The starting design was a 66-residue minibinder that laid its first two helices against a site-specific integrase from Actinomycetes, possibly a single domain of that protein.

Target: MHDKRDEAVQVLIEEFLTSRATRKPSPHTQAAYRRDLVAVAALAAELATPPLPLDALSIEALSPRLMRAAFARFAADRAAASVGRAWSTWNGFFSFLVAEQVVAGNPMPAVGRPRAPLPVPKPLRGEDTPERL

Starting binder: MSKKLKAAIEELEDFVDDFKEMLVKNPDRLDSNYEAVLEEFDLTDEEKAEFKAAKEKLKAKLKAQQ

The two are predicted to dock like this:
Amino acid sequence: MHDKRDEAVQVLIEEFLTSRATRKPSPHTQAAYRRDLVAVAALAAELATPPLPLDALSIEALSPRLMRAAFARFAADRAAASVGRAWSTWNGFFSFLVAEQVVAGNPMPAVGRPRAPLPVPKPLRGEDTPERL
Amino acid sequence: MSKKLKAAIEELEDFVDDFKEMLVKNPDRLDSNYEAVLEEFDLTDEEKAEFKAAKEKLKAKLKAQQ
């Protein structure tokens, strides 16, 4: 029985990924989930009051307000599709936490999907304009 | 089927398996994952067409379960 599961977000992320590993998903799938979970969690830790290192961020700190702020920051330099995938992964993560009784509710519906990002004034070249064949 | 194309399709299928309940309610959310996976792999134009066809089949199955 684990009644201390309200501790670090990083520990809970690994528990979520372990719960998915029993379906034997591809390594690409697990890497994508971890990448999206860790990237937004790191931003939430930076945006916490006071700012925290990621390994000190508890799940209790992830209010709807903090999650909205983290996703807004995450969306600032990423394509809408990448943000949408991250939202879906986080929604699944919180659903897992509700099922495990780590949290009382899933805040992701209140976060919503971010709107399409505004055009950046002068993005770096290369990755934004791939060559056509 | 190339290795890259197979990996891309598997990632999308895994996502459907993991989040089926959400996707049945909102099948268009699969499009975000499709676009994100497409950016992860350097697919040829033929492979992109096959990947799109696989996504459309998955989306149709989700809509049929509504």

On binder helix 1, Asp14 and Asp18 made polar contacts, while Phe15, Phe19 and Met22 supplied hydrophobic packing. Helix 2 lay along the target's Ala81, Gly84 and Arg85. All structures here were predicted, and every effect came from comparing computed interfaces, with nothing measured.

We began with Glu10Val+Glu40Gln+Asp45Ala. Glu10 grazed target Ser26 and Thr29, Glu40 formed salt bridges with target Arg35 and Arg85, and Asp45 had no lasting contact. Checked in silico, this looked like a downgrade. Neutral Gln40 only brushed the arginines, and binder Ser32 lost its hydrogen bond to target Arg113. The missing charge was a likely cause, though not isolated.

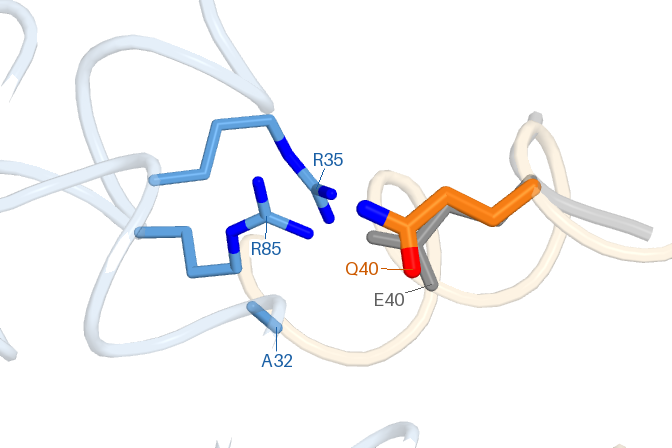
Glu40Gln near target Ala32, Arg35 and Arg85, with the old side chain gray, the new one orange and target residues blue. In every panel, a dashed line is a polar contact in that particular model; some don't hold up in repeat predictions, and the text doesn't count them.

Next came Glu11Asp+Asp18Arg+Phe19Gly. Glu11 touched target His28 and Thr29 and paired with Arg85. Asp18 paired with target Arg23 and hydrogen-bonded to Tyr33, while Phe19 rested on target Phe16, Tyr33 and Gly92. The model indicated severely impaired binding and could not place the binder reliably. A positive charge among arginines and a missing aromatic ring could each have contributed.

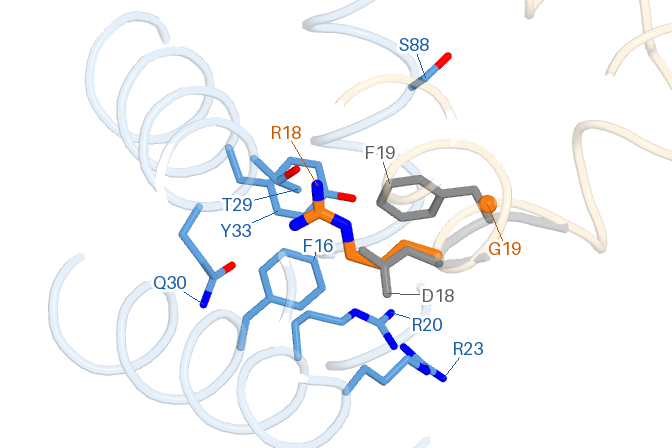
Asp18Arg+Phe19Gly laid onto the earlier pose, near target Phe16, Arg20, Arg23 and Tyr33.

Phe15His changed a ring that leaned on target Ser88. The prediction was a worse binder. His15 only skimmed target Tyr33, suggesting that a smaller, more polar ring filled this space less well.

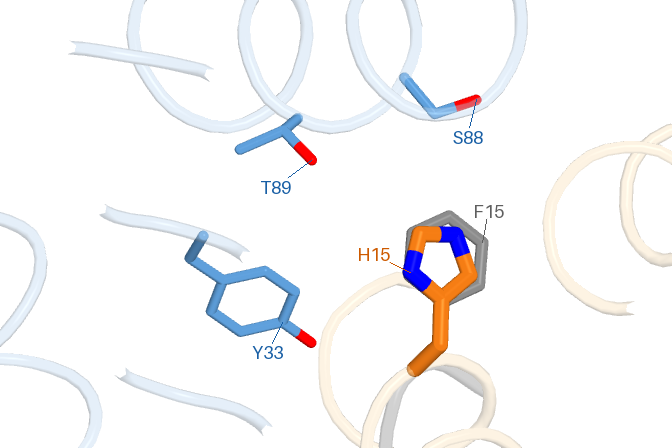
Phe15His with target Tyr33, Ser88 and Thr89.

In Asp28Glu+Glu35Leu, Asp28 had no persistent contact, and Glu35 lay against target Ala81. Predicted affinity improved, and this became the current lead. Glu28 stayed clear, while Leu35 kept the Ala81 contact, plausibly a better match for a methyl group than glutamate was. Binder Asp18 also gained a salt bridge to target Arg20, and Ser32 lost its bond to Arg113. Neither mutation was tested alone.

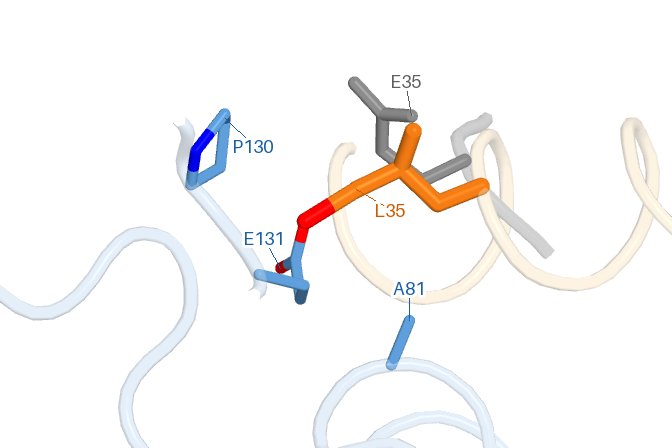
Glu35Leu with target Ala81, Pro130 and Glu131.

Asn33Gln+Val37Leu altered residues beside target Arg85, which Asn33 pressed against and Val37 just reached. In silico, it looked like a step down. The new side chains made much the same contacts, but binder Phe41 left target His28. The local contacts did not explain the decline.

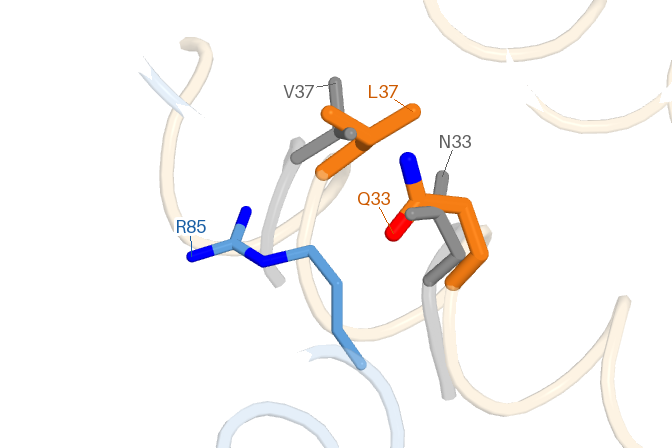
Asn33Gln+Val37Leu beside target Arg85.

Phe15Met+Phe19Leu+Val37Ile replaced the ring on target Ser88, the ring against Phe16, Tyr33, Thr89 and Gly92, and the valine near Arg85. Modelled binding was badly impaired. Met15 turned to Tyr33 and Arg85, Leu19 reached only Ser88, and Ile37 lost contact. Binder Glu11's salt bridge and Asp17's backbone hydrogen bond to target Arg23 also went. The aliphatic replacements probably could not fill the space the rings had occupied.

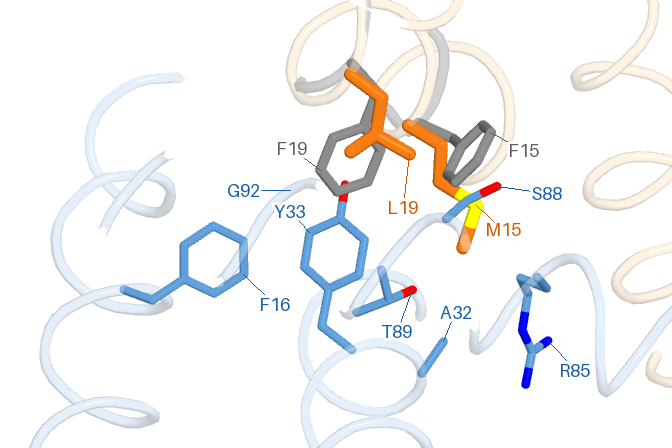
Phe19Leu+Phe15Met among target Phe16, Tyr33, Arg85, Ser88 and Gly92.

Ser32Gly removed a small side chain that sat on target Gly84. This was predicted to be a much worse binder, with no dependable pose. Glycine may have left a gap and weakened helix 2.

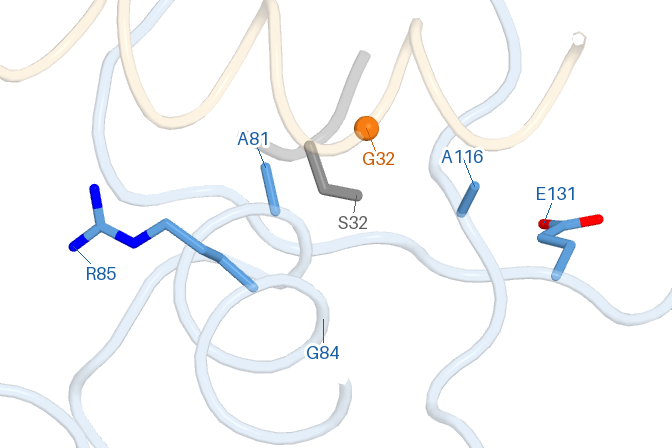
Ser32Gly facing target Ala81, Gly84 and Arg85.

We then tried Arg29Tyr. Arg29 lay against target Trp87 and Arg113, despite sharing the latter's charge. Computed affinity worsened. Tyr29 kept Arg113 but lost Trp87, even as binder Ser32 regained its hydrogen bond. Arginine's long reach across the tryptophan apparently outweighed the repulsion.

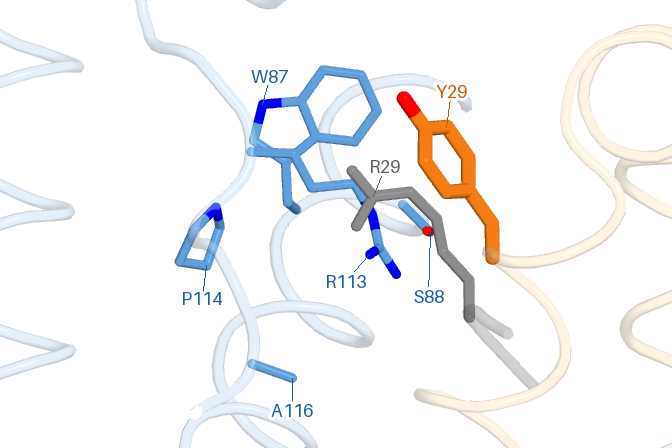
Arg29Tyr near target Trp87 and Arg113.

Asp14Gly took away a side chain that nestled against target Pro25 and Thr29 and hydrogen-bonded to Thr29 and the Ser26 backbone. The simulation suggested a major downgrade, and the binder's placement became uncertain. The carboxylate had probably anchored helix 1 to this loop.

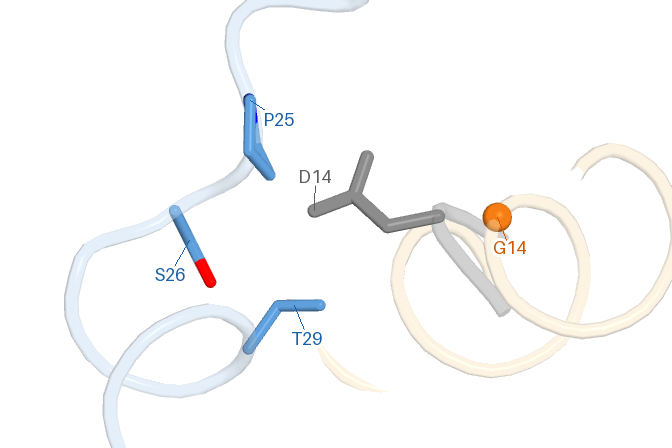
Asp14Gly with target Pro25, Ser26 and Thr29.

Asp14Ser put a hydroxyl in place of that same carboxylate. The model reported greatly impaired binding. Ser14 touched Thr29 without the hydrogen bonds, and binder Asp17 and Asp18 lost their links to target Arg23 and Arg20, respectively. Polarity alone seemed insufficient without aspartate's reach and charge.

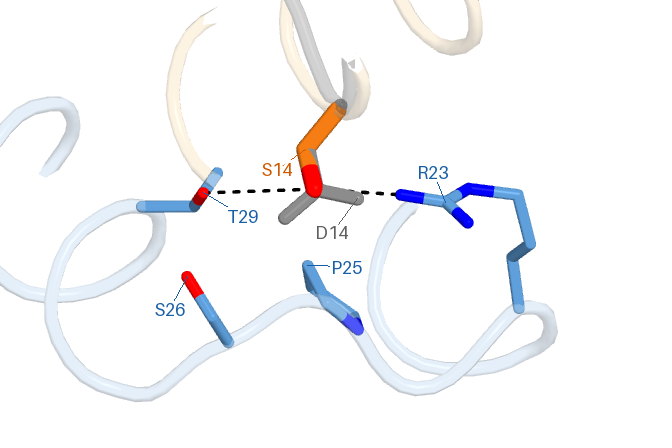
Asp14Ser with target Arg23, Pro25, Ser26 and Thr29.

Ser32Met+Ala36Leu+Glu40Tyr enlarged the residues that met target Gly84, lay on Arg85, and bridged Arg35 and Arg85, respectively. The forecast was a far worse binder, lacking a trustworthy pose. Crowding and the lost charge were both plausible causes.

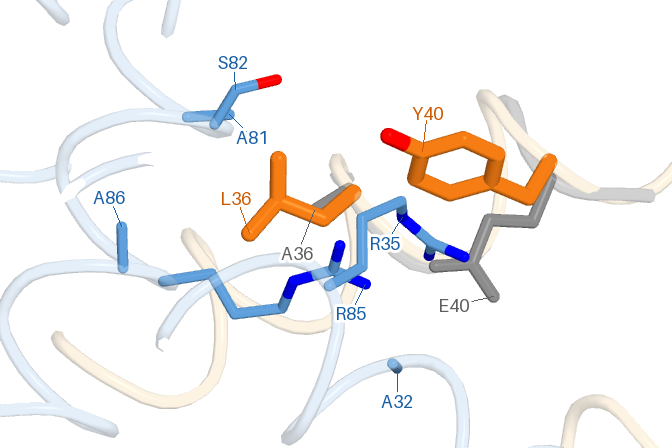
Glu40Tyr+Ala36Leu laid onto the earlier pose, near target Arg35, Ala81 and Arg85.

Ser32Asn revisited the serine over target Gly84. Expected affinity rose, making this the current lead. Asn32 covered Ala81 as well as Gly84, and binder Asp14 gained a hydrogen bond to target Ser26, although Phe41 left His28. A modestly larger side chain seemed to fill this shallow spot better.

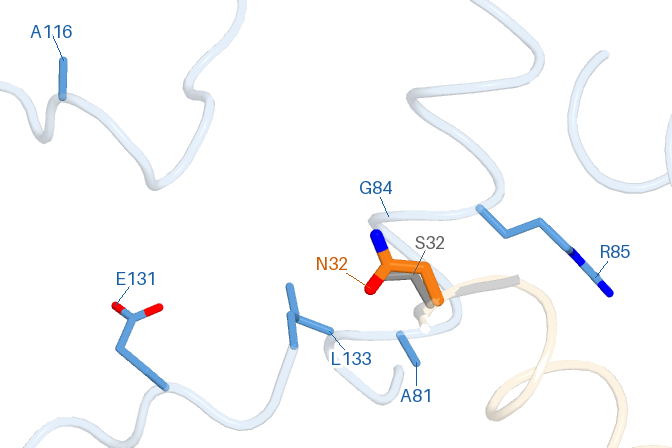
Ser32Asn with target Ala81, Gly84 and Arg85.

Arg29His+Glu40Asp shortened the residue on target Trp87 and the acid paired with Arg35 and Arg85. Checked computationally, it looked like a steep downgrade. Those contacts survived, but the binder shifted and Asp14 lost its new bond to Ser26. Shorter side chains may have held their partners only by pulling the binder out of position.

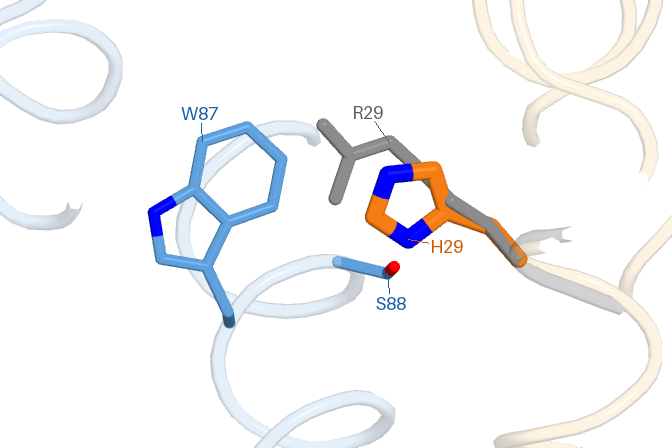
Arg29His near target Trp87 and Ser88, with the old binder laid onto the new pose.

In Glu11Arg+Phe19Leu+Leu35Glu, Glu11 had paired with target Arg85, Phe19 had rested on Phe16, Tyr33 and Gly92, and Leu35 on Ala81. Predicted binding fell sharply, and no convincing pose emerged. Repulsion from Arg85 and poorer hydrophobic packing could both have mattered.

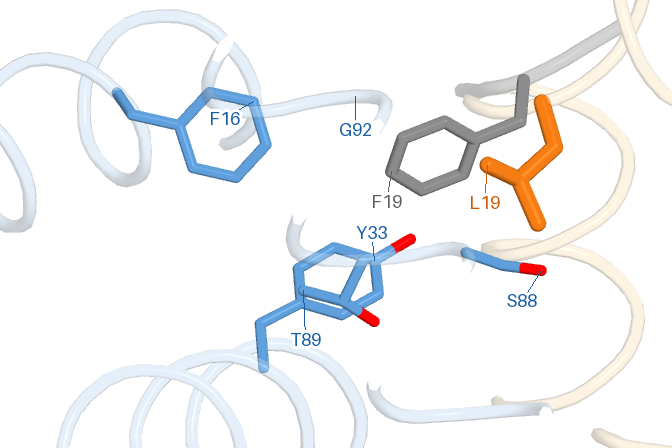
Phe19Leu laid onto the earlier pose, near target Phe16, Tyr33 and Gly92.

Asp18Glu+Met22Leu changed an aspartate hydrogen-bonded to target Tyr33 and, through backbone, to Arg20, along with a methionine on Ser88. The model called it a much worse binder. Glu18 formed a salt bridge with Arg20 but lost those hydrogen bonds, and Leu22 only grazed Ser88 and Asn91. Binder Glu11 and Phe41 replaced Ala7 against target His28. Side-chain length and shape probably mattered even with the chemistry conserved.

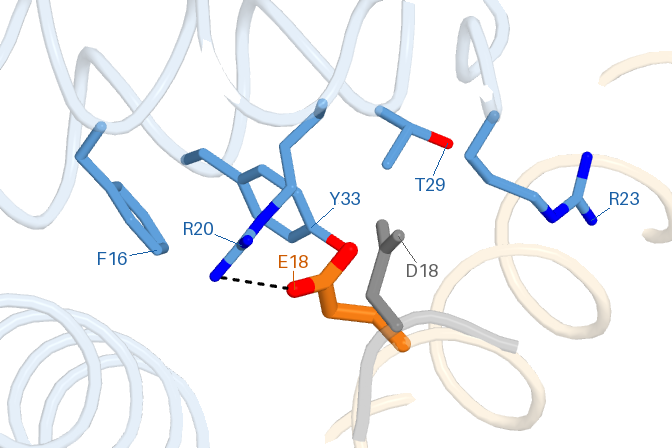
Asp18Glu among target Arg20, Arg23 and Tyr33.

Glu11Met+Glu21Gly+Asn33Gln replaced the glutamate paired with target Arg85, a glutamate without steady contact, and the asparagine lying on Arg85. Computed affinity improved, and this became the current lead. Met11 settled on target His28 and Thr29, Gly21 stayed clear, and Gln33 hydrogen-bonded to Arg85. Binder Phe15 and Asn32 also reached Arg85, and Phe19 reached Thr89, while the Ala7 contact with His28 and the Asp14–Ser26 and Asp18–Arg20 hydrogen bonds gained earlier disappeared. Closer packing may have offset the lost salt bridge. Since Gln33 had also appeared in a weaker variant, any benefit from it probably depended on its neighbours.

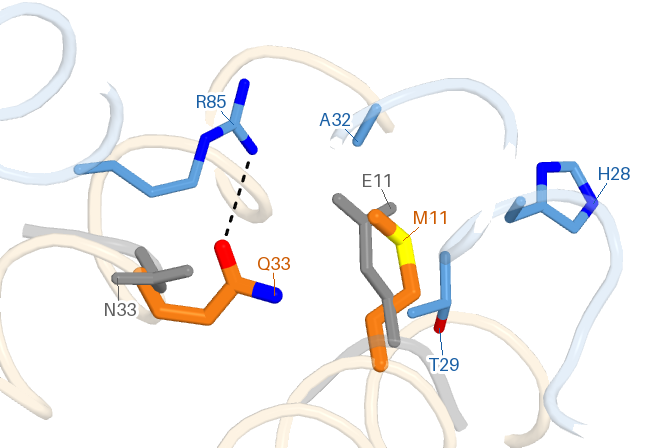
Glu11Met+Asn33Gln with target His28, Thr29 and Arg85.

That design was the best overall, carrying Glu11Met+Glu21Gly+Asp28Glu+Ser32Asn+Asn33Gln+Glu35Leu. It was predicted to bind far better than the start, with a confidently modelled interface.

Final binder: MSKKLKAAIEMLEDFVDDFKGMLVKNPERLDNQYLAVLEEFDLTDEEKAEFKAAKEKLKAKLKAQQ

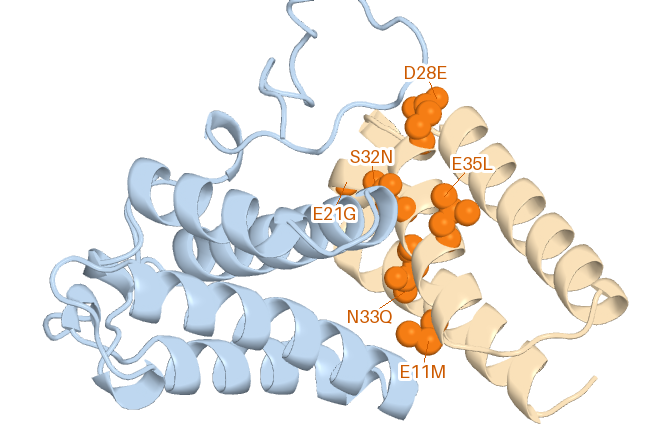
The final complex, with the target pale blue, the binder pale orange and side chains that differ from the start as orange spheres.

On binder helix 1, the predictions favored Asp14 against target Pro25, Ser26 and Thr29, Asp18 beside Arg20, Arg23 and Tyr33, and phenylalanines at 15 and 19. On helix 2, they favored Arg29 across target Trp87, a mid-sized asparagine at 32 over Gly84, and Glu40 between Arg35 and Arg85. With support only from combined mutations, they also favored methionines at 11 and 22, Gln33, Leu35 and a small residue at 36. They argued against glycine at contact positions, smaller replacements for the phenylalanines, extra positive charge facing the target's arginines, bulk at 32 and 36, and changes to the length or charge of the acids at 14, 18 and 40.